# Designing a minibinder for a NO VEIN domain protein

The target is a NO VEIN domain-containing protein from Actinomycetes.

Target sequence: MAEPRRRRPGRGYRLNTAERLAIEQHAVRLACQYLEELQFTTIKDVGSTESYDIDARKEGQRLYVEVKGTVSAGAEVILTKAEVDLHKACYPNTALIVVHSITLARGEKPVASGGILTVISPWAPGDAALTPIAYRYAVEGH

Starting binder: MEPRFRARRARRADDGSFELEIVELDEDGSPITTLRLTEVERDGDGRPTTFHIAVTNPERFDPAFLRLAEERAEAFLRR

Predicted starting complex, target first:
């Protein structure tokens, strides 16, 4: 997952790669647990290969799930255009799961725990709720 | 199933949205987990179509929690 850099007022807000991974894995684990409790029997983590994180299925239903994890309150999340387009196209078989307020034990082996699991389903990101943060520019003459 | 779960609130919030709060209690009556379900969107017939669910302490989640929430939301919306 790519996040845009923000201006940093202090040093305590920066997370290293291992910390980001711990947070992400914790959020996906809780999302999968939640989906299992909803009787989804085929739950696949596809975030390394697809424009969404979880492909969840049960008899007669398919759900495309985007998962975000954060130590913050989770008022905003970063989405790629591909994630936005996929969830618009697959609506209403879509969900956003944000696990926010995750506790991070920092150190050589960071450990993520806790959090508050939030779900919006069905979900498509509305244009009024989106602010573009990056553009691809085609350079003339190439 | 023992009454370890308490529906604390099923109502229309001040902004008109449906709210449901269910609390899982320990043996001493202290909250372990809270599920809050809030209506986000309604269709043209006034039926809710999109919900926001927030679960505290999700690592200790009990599936009976969701069933109770669904039952209470359906019962409230049918009134």
């Amino acid at each position: 997952m790519a996040e845009p850099r923000r201006r940093r007022p202090g040093r305590g807000y920066r997370l290293n790669t291992a910390e980001r991974l711990a947070i992400e894995q914790h959020a996906v684990r809780l999302a999968c647990q939640y989906l299992e409790e909803l009787q989804f029997t085929t739950i696949k983590d596809v975030g390394s290969t697809e424009s969404y994180d979880i492909d969840a299925r049960k008899e007669g239903q398919r759900l495309y799930v985007e998962v975000k994890g954060t130590v913050s309150a989770g008022a905003e999340v970063i989405l790629t255009k591909a994630e936005v387009d996929l969830h618009k196209a697959c609506y209403p078989n879509t969900a956003l799961i944000v696990v926010h307020s995750i506790t991070l034990a920092r150190g050589e082996k960071p450990v993520a725990s806790g959090g508050i699991l939030t779900v919006i389903s069905p979900w498509a990101p509305g244009d009024a709720a989106l602010t573009p943060i990056a553009y691809r520019y085609a350079v003339e003459g190439h | 199933m023992e009454p370890r779960f308490r529906a604390r609130r099923a109502r229309r919030a001040d902004d008109g949205s449906f709210e449901l709060e269910i609390v899982e209690l320990d043996e001493d009556g202290s909250p372990i987990t809270t599920l809050r379900l809030t209506e986000v969107e309604r269709d043209g017939d006034g039926r809710p179509t999109t919900f926001h669910i927030a679960v505290t302490n999700p690592e200790r989640f009990d599936p009976a929690f969701l069933r109770l929430a669904e039952e209470r939301a359906e019962a409230f919306l049918r009134r």

Every structure and binding effect described here is a computed prediction rather than a measurement.

1. Problem: Suppose T50V is introduced into the binder. What happens to binding? Solution: It probably weakens. Valine replaces the hydroxyl of Thr50, in the binder's fifth strand, with a methyl group. Neither version docks reliably, so contacts cannot explain the result, and the starting design remains the current lead.

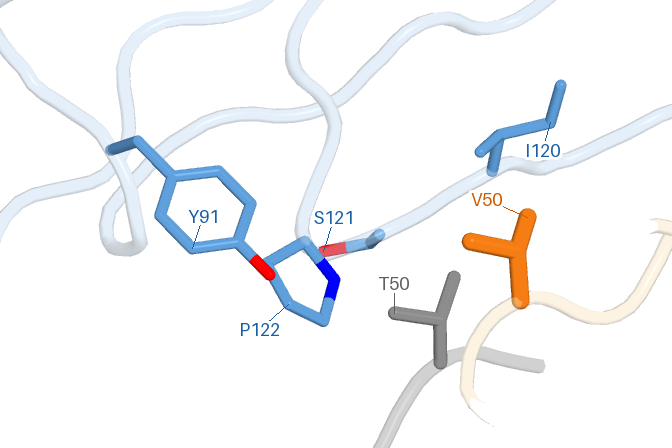
T50V, with the old side chain in gray, the new one in orange, and target residues Tyr91, Ile120, Ser121 and Pro122 in blue. Only one of the repeated predictions is pictured each time, with dashes for its possible hydrogen bonds; the text follows the consensus of the predictions, so the two can differ.

2. Problem: If we make T49M/E59Y, do we lose affinity? Solution: Yes, predicted affinity falls. The binder gains a longer nonpolar side chain in its fifth strand and trades a loop's acidic residue for an aromatic one, but still has no dependable position on the target.

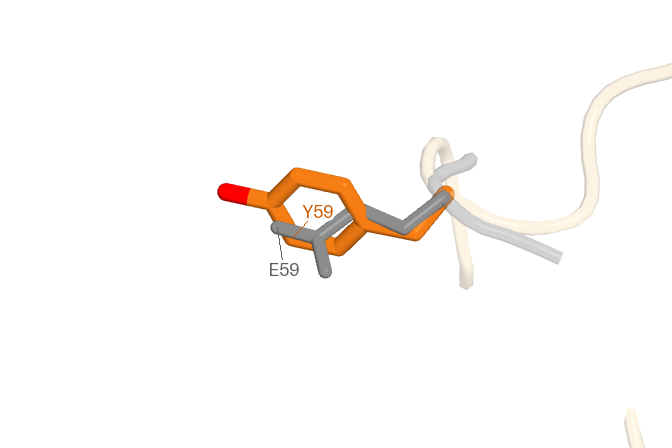
E59Y, with the old binder laid onto the new pose and no target residue near enough to draw.

3. Problem: How does T49I/P58N rate as a modification to binding? Solution: Harmful, most likely. The binder's strand residue Thr49 becomes more hydrophobic, while loop residue Pro58 becomes polar and more flexible. With docking uncertain before and after, the cause is unclear.

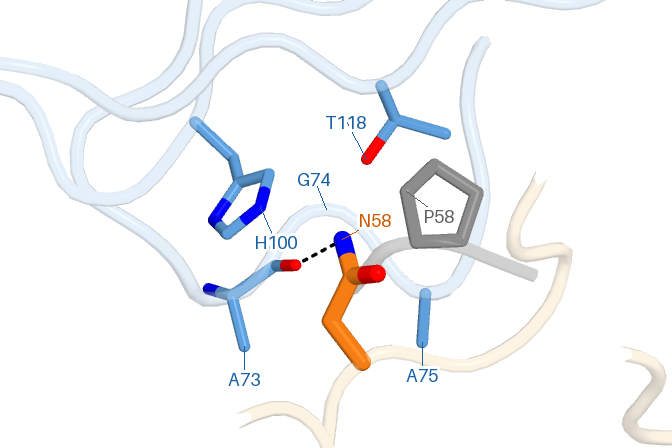
P58N near target Ala73, Gly74, Ala75, His100 and Thr118, with the old binder laid onto the new pose.

4. Problem: Does P58V help, hurt or make no difference? Solution: It is predicted to hurt. Valine keeps this binder loop position nonpolar but removes proline's constraint on the backbone. There are still no trustworthy contacts to compare.

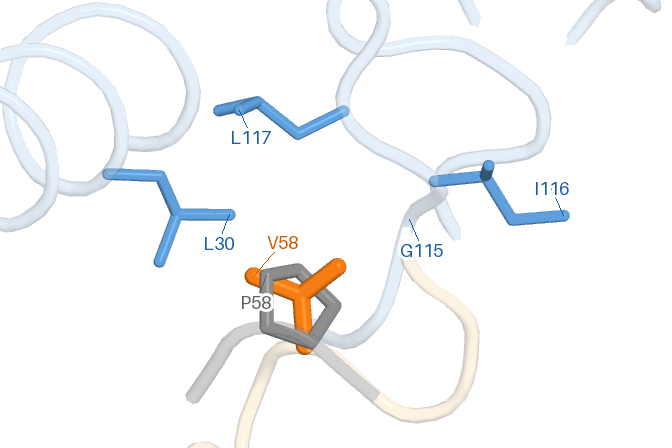
P58V with target Leu30, Gly115, Ile116 and Leu117.

5. Problem: Suppose the binder carries F51Y/T56P. How does binding respond? Solution: It is expected to weaken. Adding a hydroxyl to the binder's Phe51 and a proline just beyond the fifth strand leaves its placement unresolved, so the starting design stays.

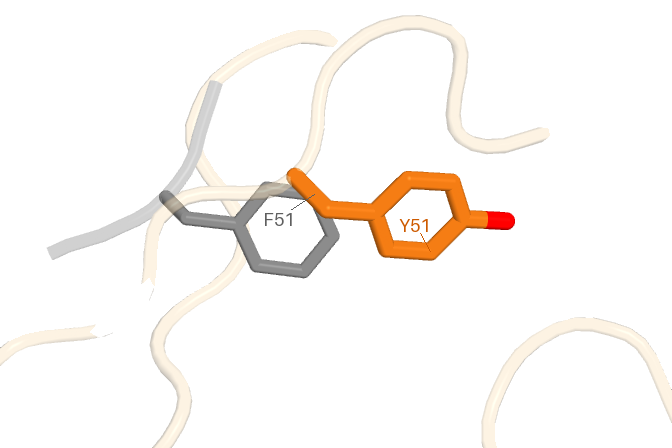
F51Y, with the old binder superimposed on the new pose and no target residue within drawing range.

6. Problem: If we make I53M, do we lose affinity? Solution: No, we are predicted to gain it. The binder now settles into a credible pose, with Met53 in its fifth strand resting against target Tyr34 and Val119. A hydrogen bond also joins the backbones of Met53 and target Val119, as in paired strands. Unbranched, flexible methionine may fit between the target's helix and strand more easily than isoleucine does. This variant becomes the current lead.

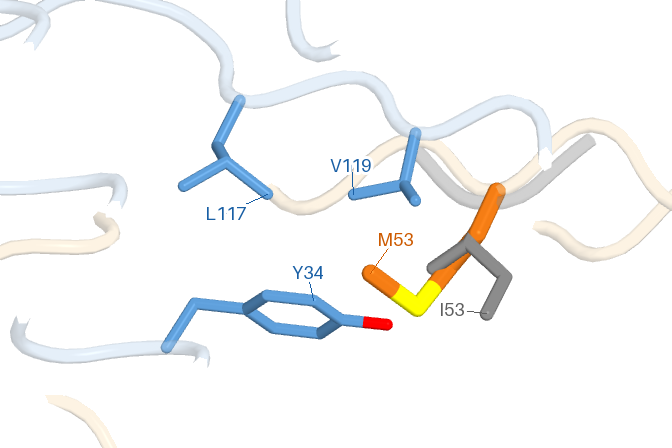
I53M with target Tyr34, Leu117 and Val119.

7. Problem: How should we rate F61L for binding? Solution: Beneficial, most likely. The binder's loop residue Phe61 only grazes target Gln33 and Glu37, and Leu61 brushes those two plus Tyr34. Elsewhere, binder Glu59 gains contact with target Leu30, while binder Leu66 leaves target Leu38. The smaller side chain may let the loop settle against the target's helix. F61L is carried forward.

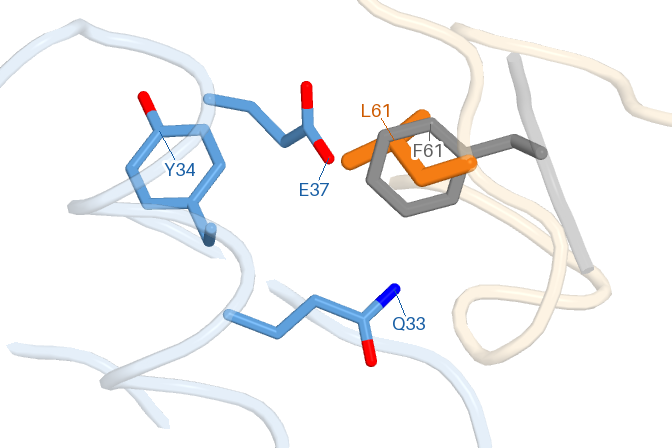
F61L beside target Gln33, Tyr34 and Glu37.

8. Problem: Is L66M helpful, harmful or neutral? Solution: Harmful, by prediction. In the binder's first helix, Met66 keeps leucine's contact with target Tyr34 and also reaches Glu37. Binder Thr50 gains packing against target Pro122, but binder His52 loses it against target Thr118. That trade does not clearly explain the decline, and Leu66 stays.

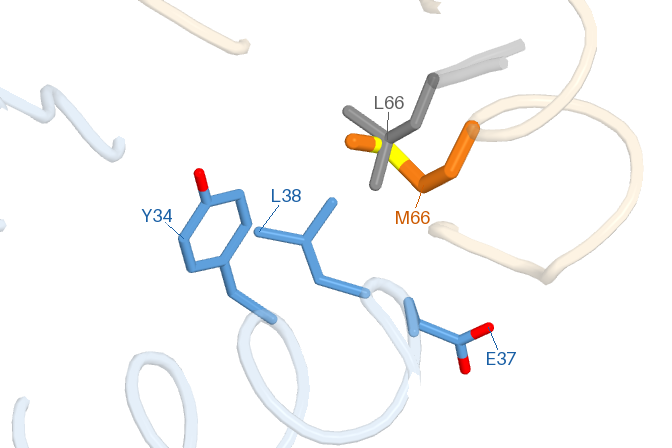
L66M with target Tyr34, Glu37 and Leu38.

9. Problem: Suppose we introduce M53E/N57Q. What happens to binding? Solution: It probably weakens sharply, and the binder no longer docks reliably. Its loop residue Asn57 only skims target Gly115 in the current lead, whereas its Met53 lies against target Tyr34 and Val119. Placing a charge on that hydrophobic patch is the likelier cause, though the substitutions are not tested separately.

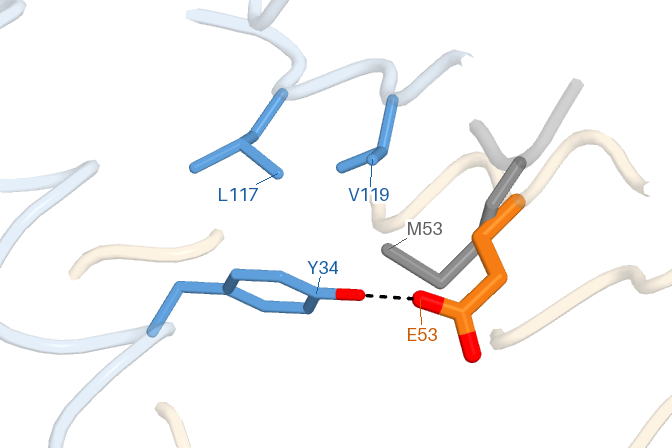
M53E with target Tyr34, Leu117 and Val119.

10. Problem: If we make A54I, does affinity drop? Solution: Yes, computed affinity falls. The binder's strand residue Ala54 lightly touches target Ile116, Leu117 and Thr118, while isoleucine packs against Thr118. Binder Val55, Glu59 and Leu66 also gain contacts with target Leu117, His26 and Leu38, respectively. The added packing leaves the decline unexplained, a reminder that more contact need not mean a better design.

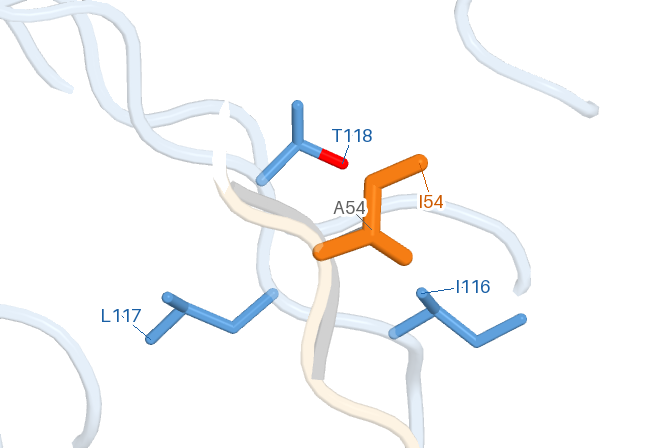
A54I opposite target Ile116, Leu117 and Thr118.

11. Problem: How does F51E/M53I rate as a change to binding? Solution: Very harmful, most likely. In the current lead, binder Phe51 and Met53 form backbone hydrogen bonds with target Ser121 and Val119, but the variant has no reliable pose. Restoring isoleucine plausibly undoes methionine's earlier benefit, and a charge in place of Phe51 may add to the damage.

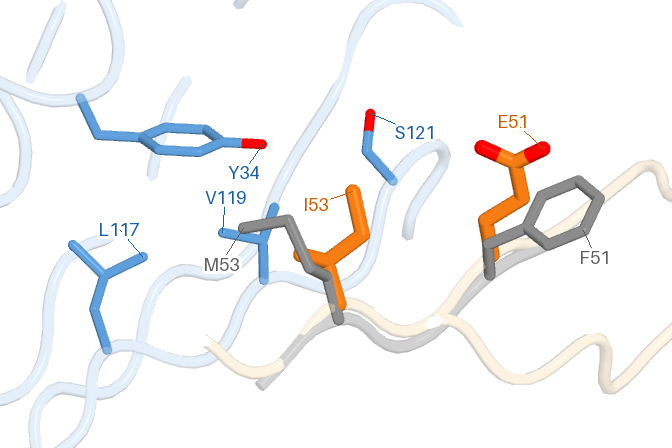
F51E/M53I with target Tyr34, Leu117, Val119 and Ser121.

12. Problem: Does E59N help, hurt or leave binding alone? Solution: It is predicted to hurt badly. The binder's loop residue Glu59 lies against target Leu30, and its backbone hydrogen-bonds to target Gln33. With asparagine, docking becomes uncertain. The shorter side chain may fail to reach Leu30, or the lost charge may matter.

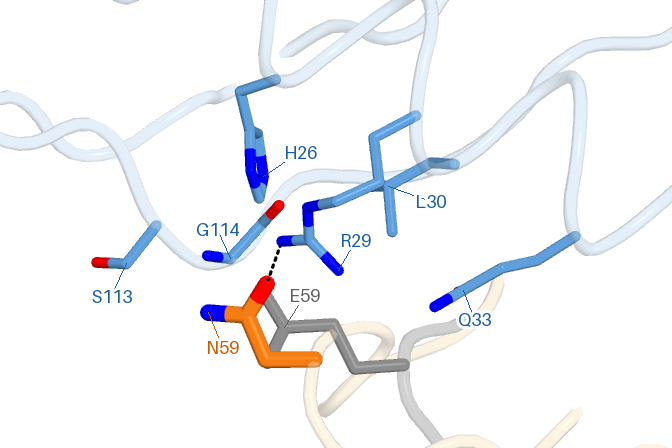
E59N among target His26, Arg29, Leu30, Gln33, Ser113 and Gly114.

13. Problem: Suppose T50I goes into the binder. What becomes of binding? Solution: It probably becomes much weaker. Binder Thr50 hydrogen-bonds to the backbone of target Pro122, which isoleucine's side chain cannot do, and the variant cannot be placed with confidence. A branched, wholly nonpolar side chain may fit poorly at this end of the strand.

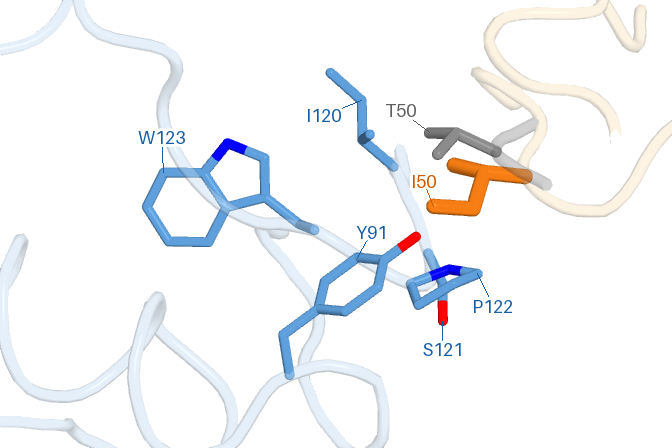
T50I laid onto the current lead's pose, near target Tyr91, Ile120, Ser121, Pro122 and Trp123.

14. Problem: If we make V55S/L61T, do we lose affinity? Solution: Yes, predicted affinity falls steeply. Binder Val55 pairs its backbone with target Leu117, and binder Leu61 brushes the target's helix. With small polar residues at both positions, no convincing pose remains. Lost hydrophobic surface is a plausible cause, but neither substitution can be singled out.

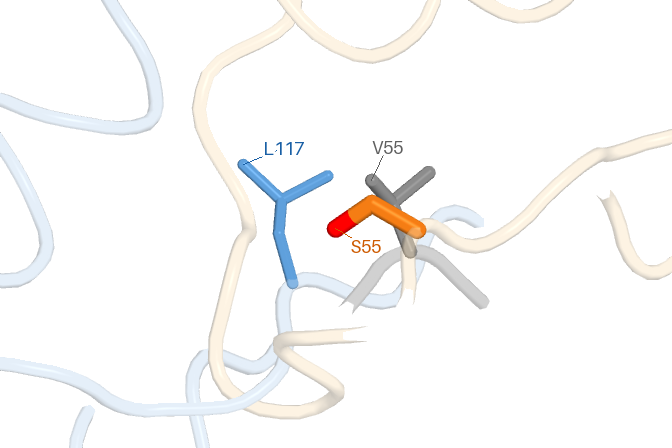
V55S laid onto the current lead's pose, beside target Leu117.

15. Problem: How should we rate T50A/V55L for binding? Solution: Beneficial, most likely. Binder Ala50 replaces threonine's hydrogen bond with packing against target Pro122, so that bond appears dispensable. Binder Leu55 keeps the backbone bond to target Leu117. Binder Glu59 gains target His26 and Ser113, and binder Leu66 gains target Glu37, while binder His52 loses target Thr118. The pair may seat the strand better, and both substitutions join the current lead.

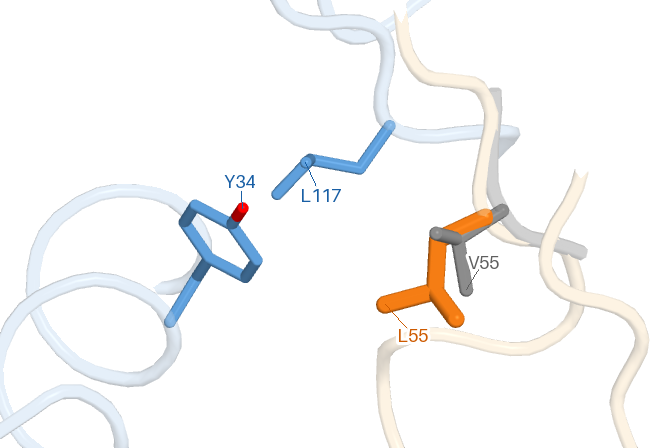
V55L with target Tyr34 and Leu117.

16. Problem: Is A50L/F51V a help, a hindrance or neither? Solution: A predicted hindrance. Binder Leu50 only grazes target Pro122, where alanine packs closely. Binder Val51 loses phenylalanine's packing and backbone hydrogen bond with target Ser121. This end of the strand seems to loosen, even though binder Leu61 gains firmer contact with target Tyr34.

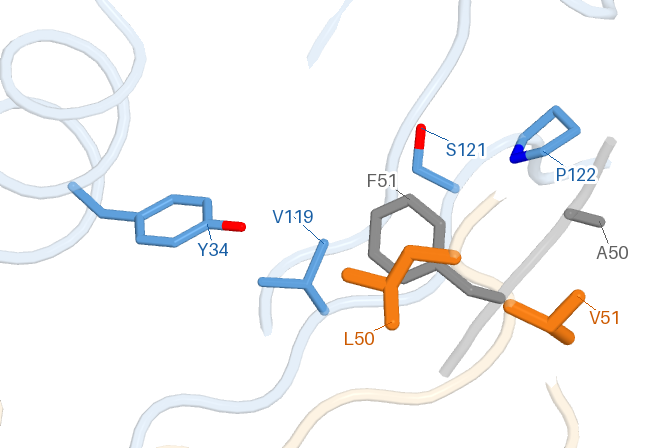
A50L/F51V with target Tyr34, Val119, Ser121 and Pro122.

17. Problem: Suppose P58V is introduced into the current lead. What happens to binding? Solution: It is expected to weaken greatly. Binder Pro58 nestles against target Leu30, Gly115 and Leu117. Valine keeps both leucines but loses Gly115, and binder Glu59 loses target Ser113. A new hydrogen bond from valine's backbone to target Gln33 does not compensate, nor does contact between binder Glu70 and target Leu38. Proline's ring may hold the loop in a favorable shape.

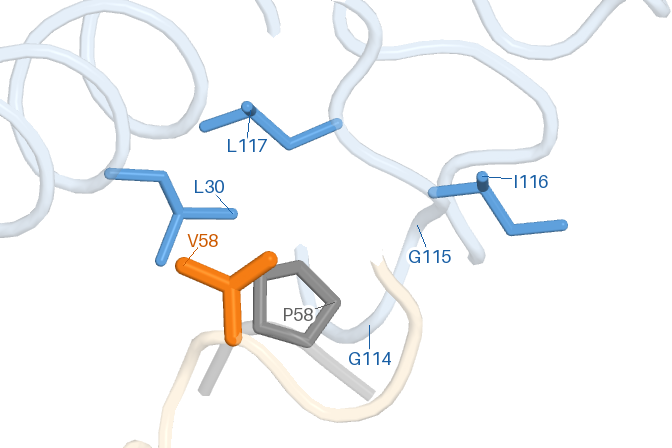
P58V among target Leu30, Gly114, Gly115, Ile116 and Leu117.

18. Problem: If we make M53D/L55S, is affinity lost? Solution: Yes, modelled affinity drops sharply, and docking becomes unreliable. Binder Met53 and Leu55 pair with the backbones of target Val119 and Leu117, with methionine also touching target Tyr34. Short charged or polar side chains probably suit this hydrophobic surface poorly, though their separate effects are unknown.

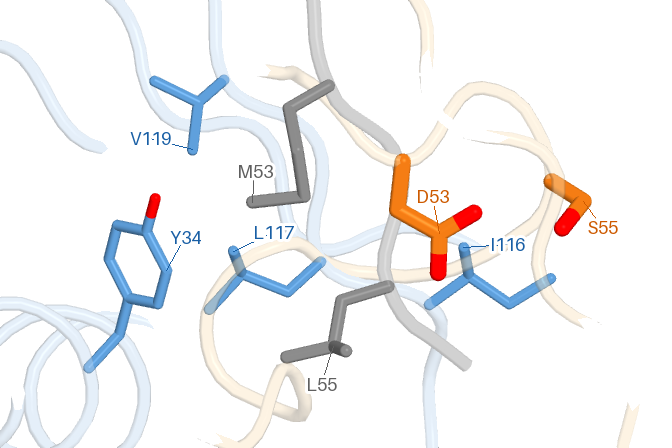
M53D/L55S laid onto the current lead's pose, with target Tyr34, Ile116, Leu117 and Val119.

19. Problem: Does H52R/A54E help, hurt or change nothing? Solution: It is predicted to help. Binder Arg52 keeps histidine's contact with target Ile120 and adds Thr118. Binder Glu54 rests on target Ile116, where alanine only skims Leu117 and Thr118. Binder Leu61 gains packing on target Tyr34, while binder Glu59 and Leu66 lose target Ser113 and Glu37, respectively. The long new side chains may cover the target's strand with their carbon segments while leaving their charges in water. Both are kept, and they share the credit.

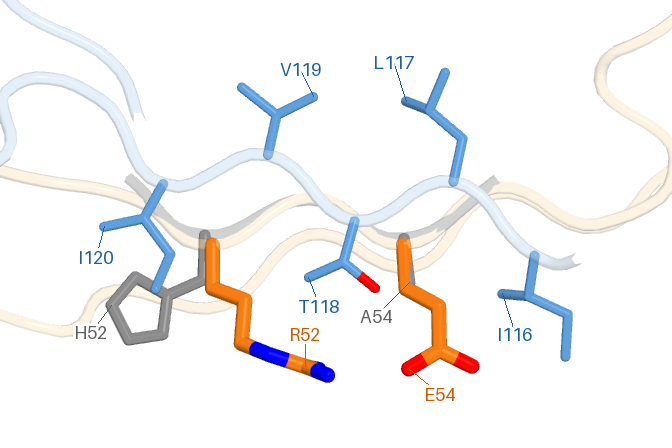
H52R/A54E along target Ile116, Leu117, Thr118, Val119 and Ile120.

The best design carries T50A/H52R/I53M/A54E/V55L/F61L. It has a confidently modelled interface and is predicted to bind far better than the starting binder.

Final binder: MEPRFRARRARRADDGSFELEIVELDEDGSPITTLRLTEVERDGDGRPTAFRMELTNPERLDPAFLRLAEERAEAFLRR

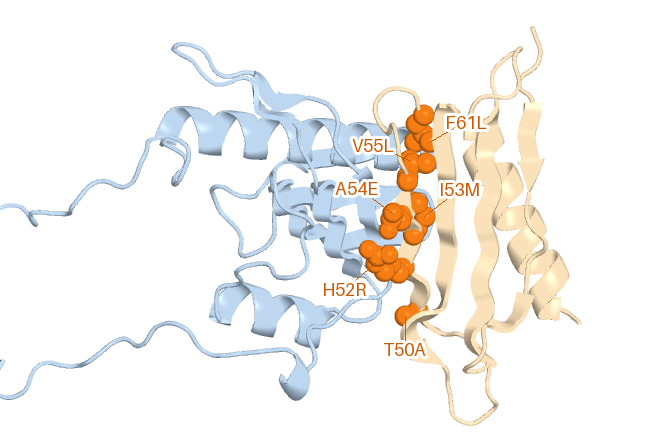
The final complex, with the target in pale blue, the binder in pale orange and side chains that differ from the start as orange spheres.

What does this target want? The predictions favor a binder strand that pairs with the target's own, through backbone hydrogen bonds from binder Phe51, Met53 and Leu55 to target Ser121, Val119 and Leu117. The clearest side-chain preference is flexible, hydrophobic Met53 against target Tyr34 and Val119. On the binder, small Ala50 with nonpolar Leu55 is favored as a pair, as are long Arg52 and Glu54, which lie across target Ile120, Thr118 and Ile116.

Beyond the strand, the predictions favor rigid Pro58 and long, acidic Glu59 in the binder's loop beside target Leu30, and leucines at binder positions 61 and 66 against target Tyr34. They disfavor branched nonpolar residues at binder position 50, isoleucine at 53 or 54, valine at 58, asparagine at 59 and methionine at 66. Variants with acidic or small polar residues at binder positions 51, 53, 55 or 61 are also predicted to bind much more weakly, although that evidence comes entirely from paired substitutions.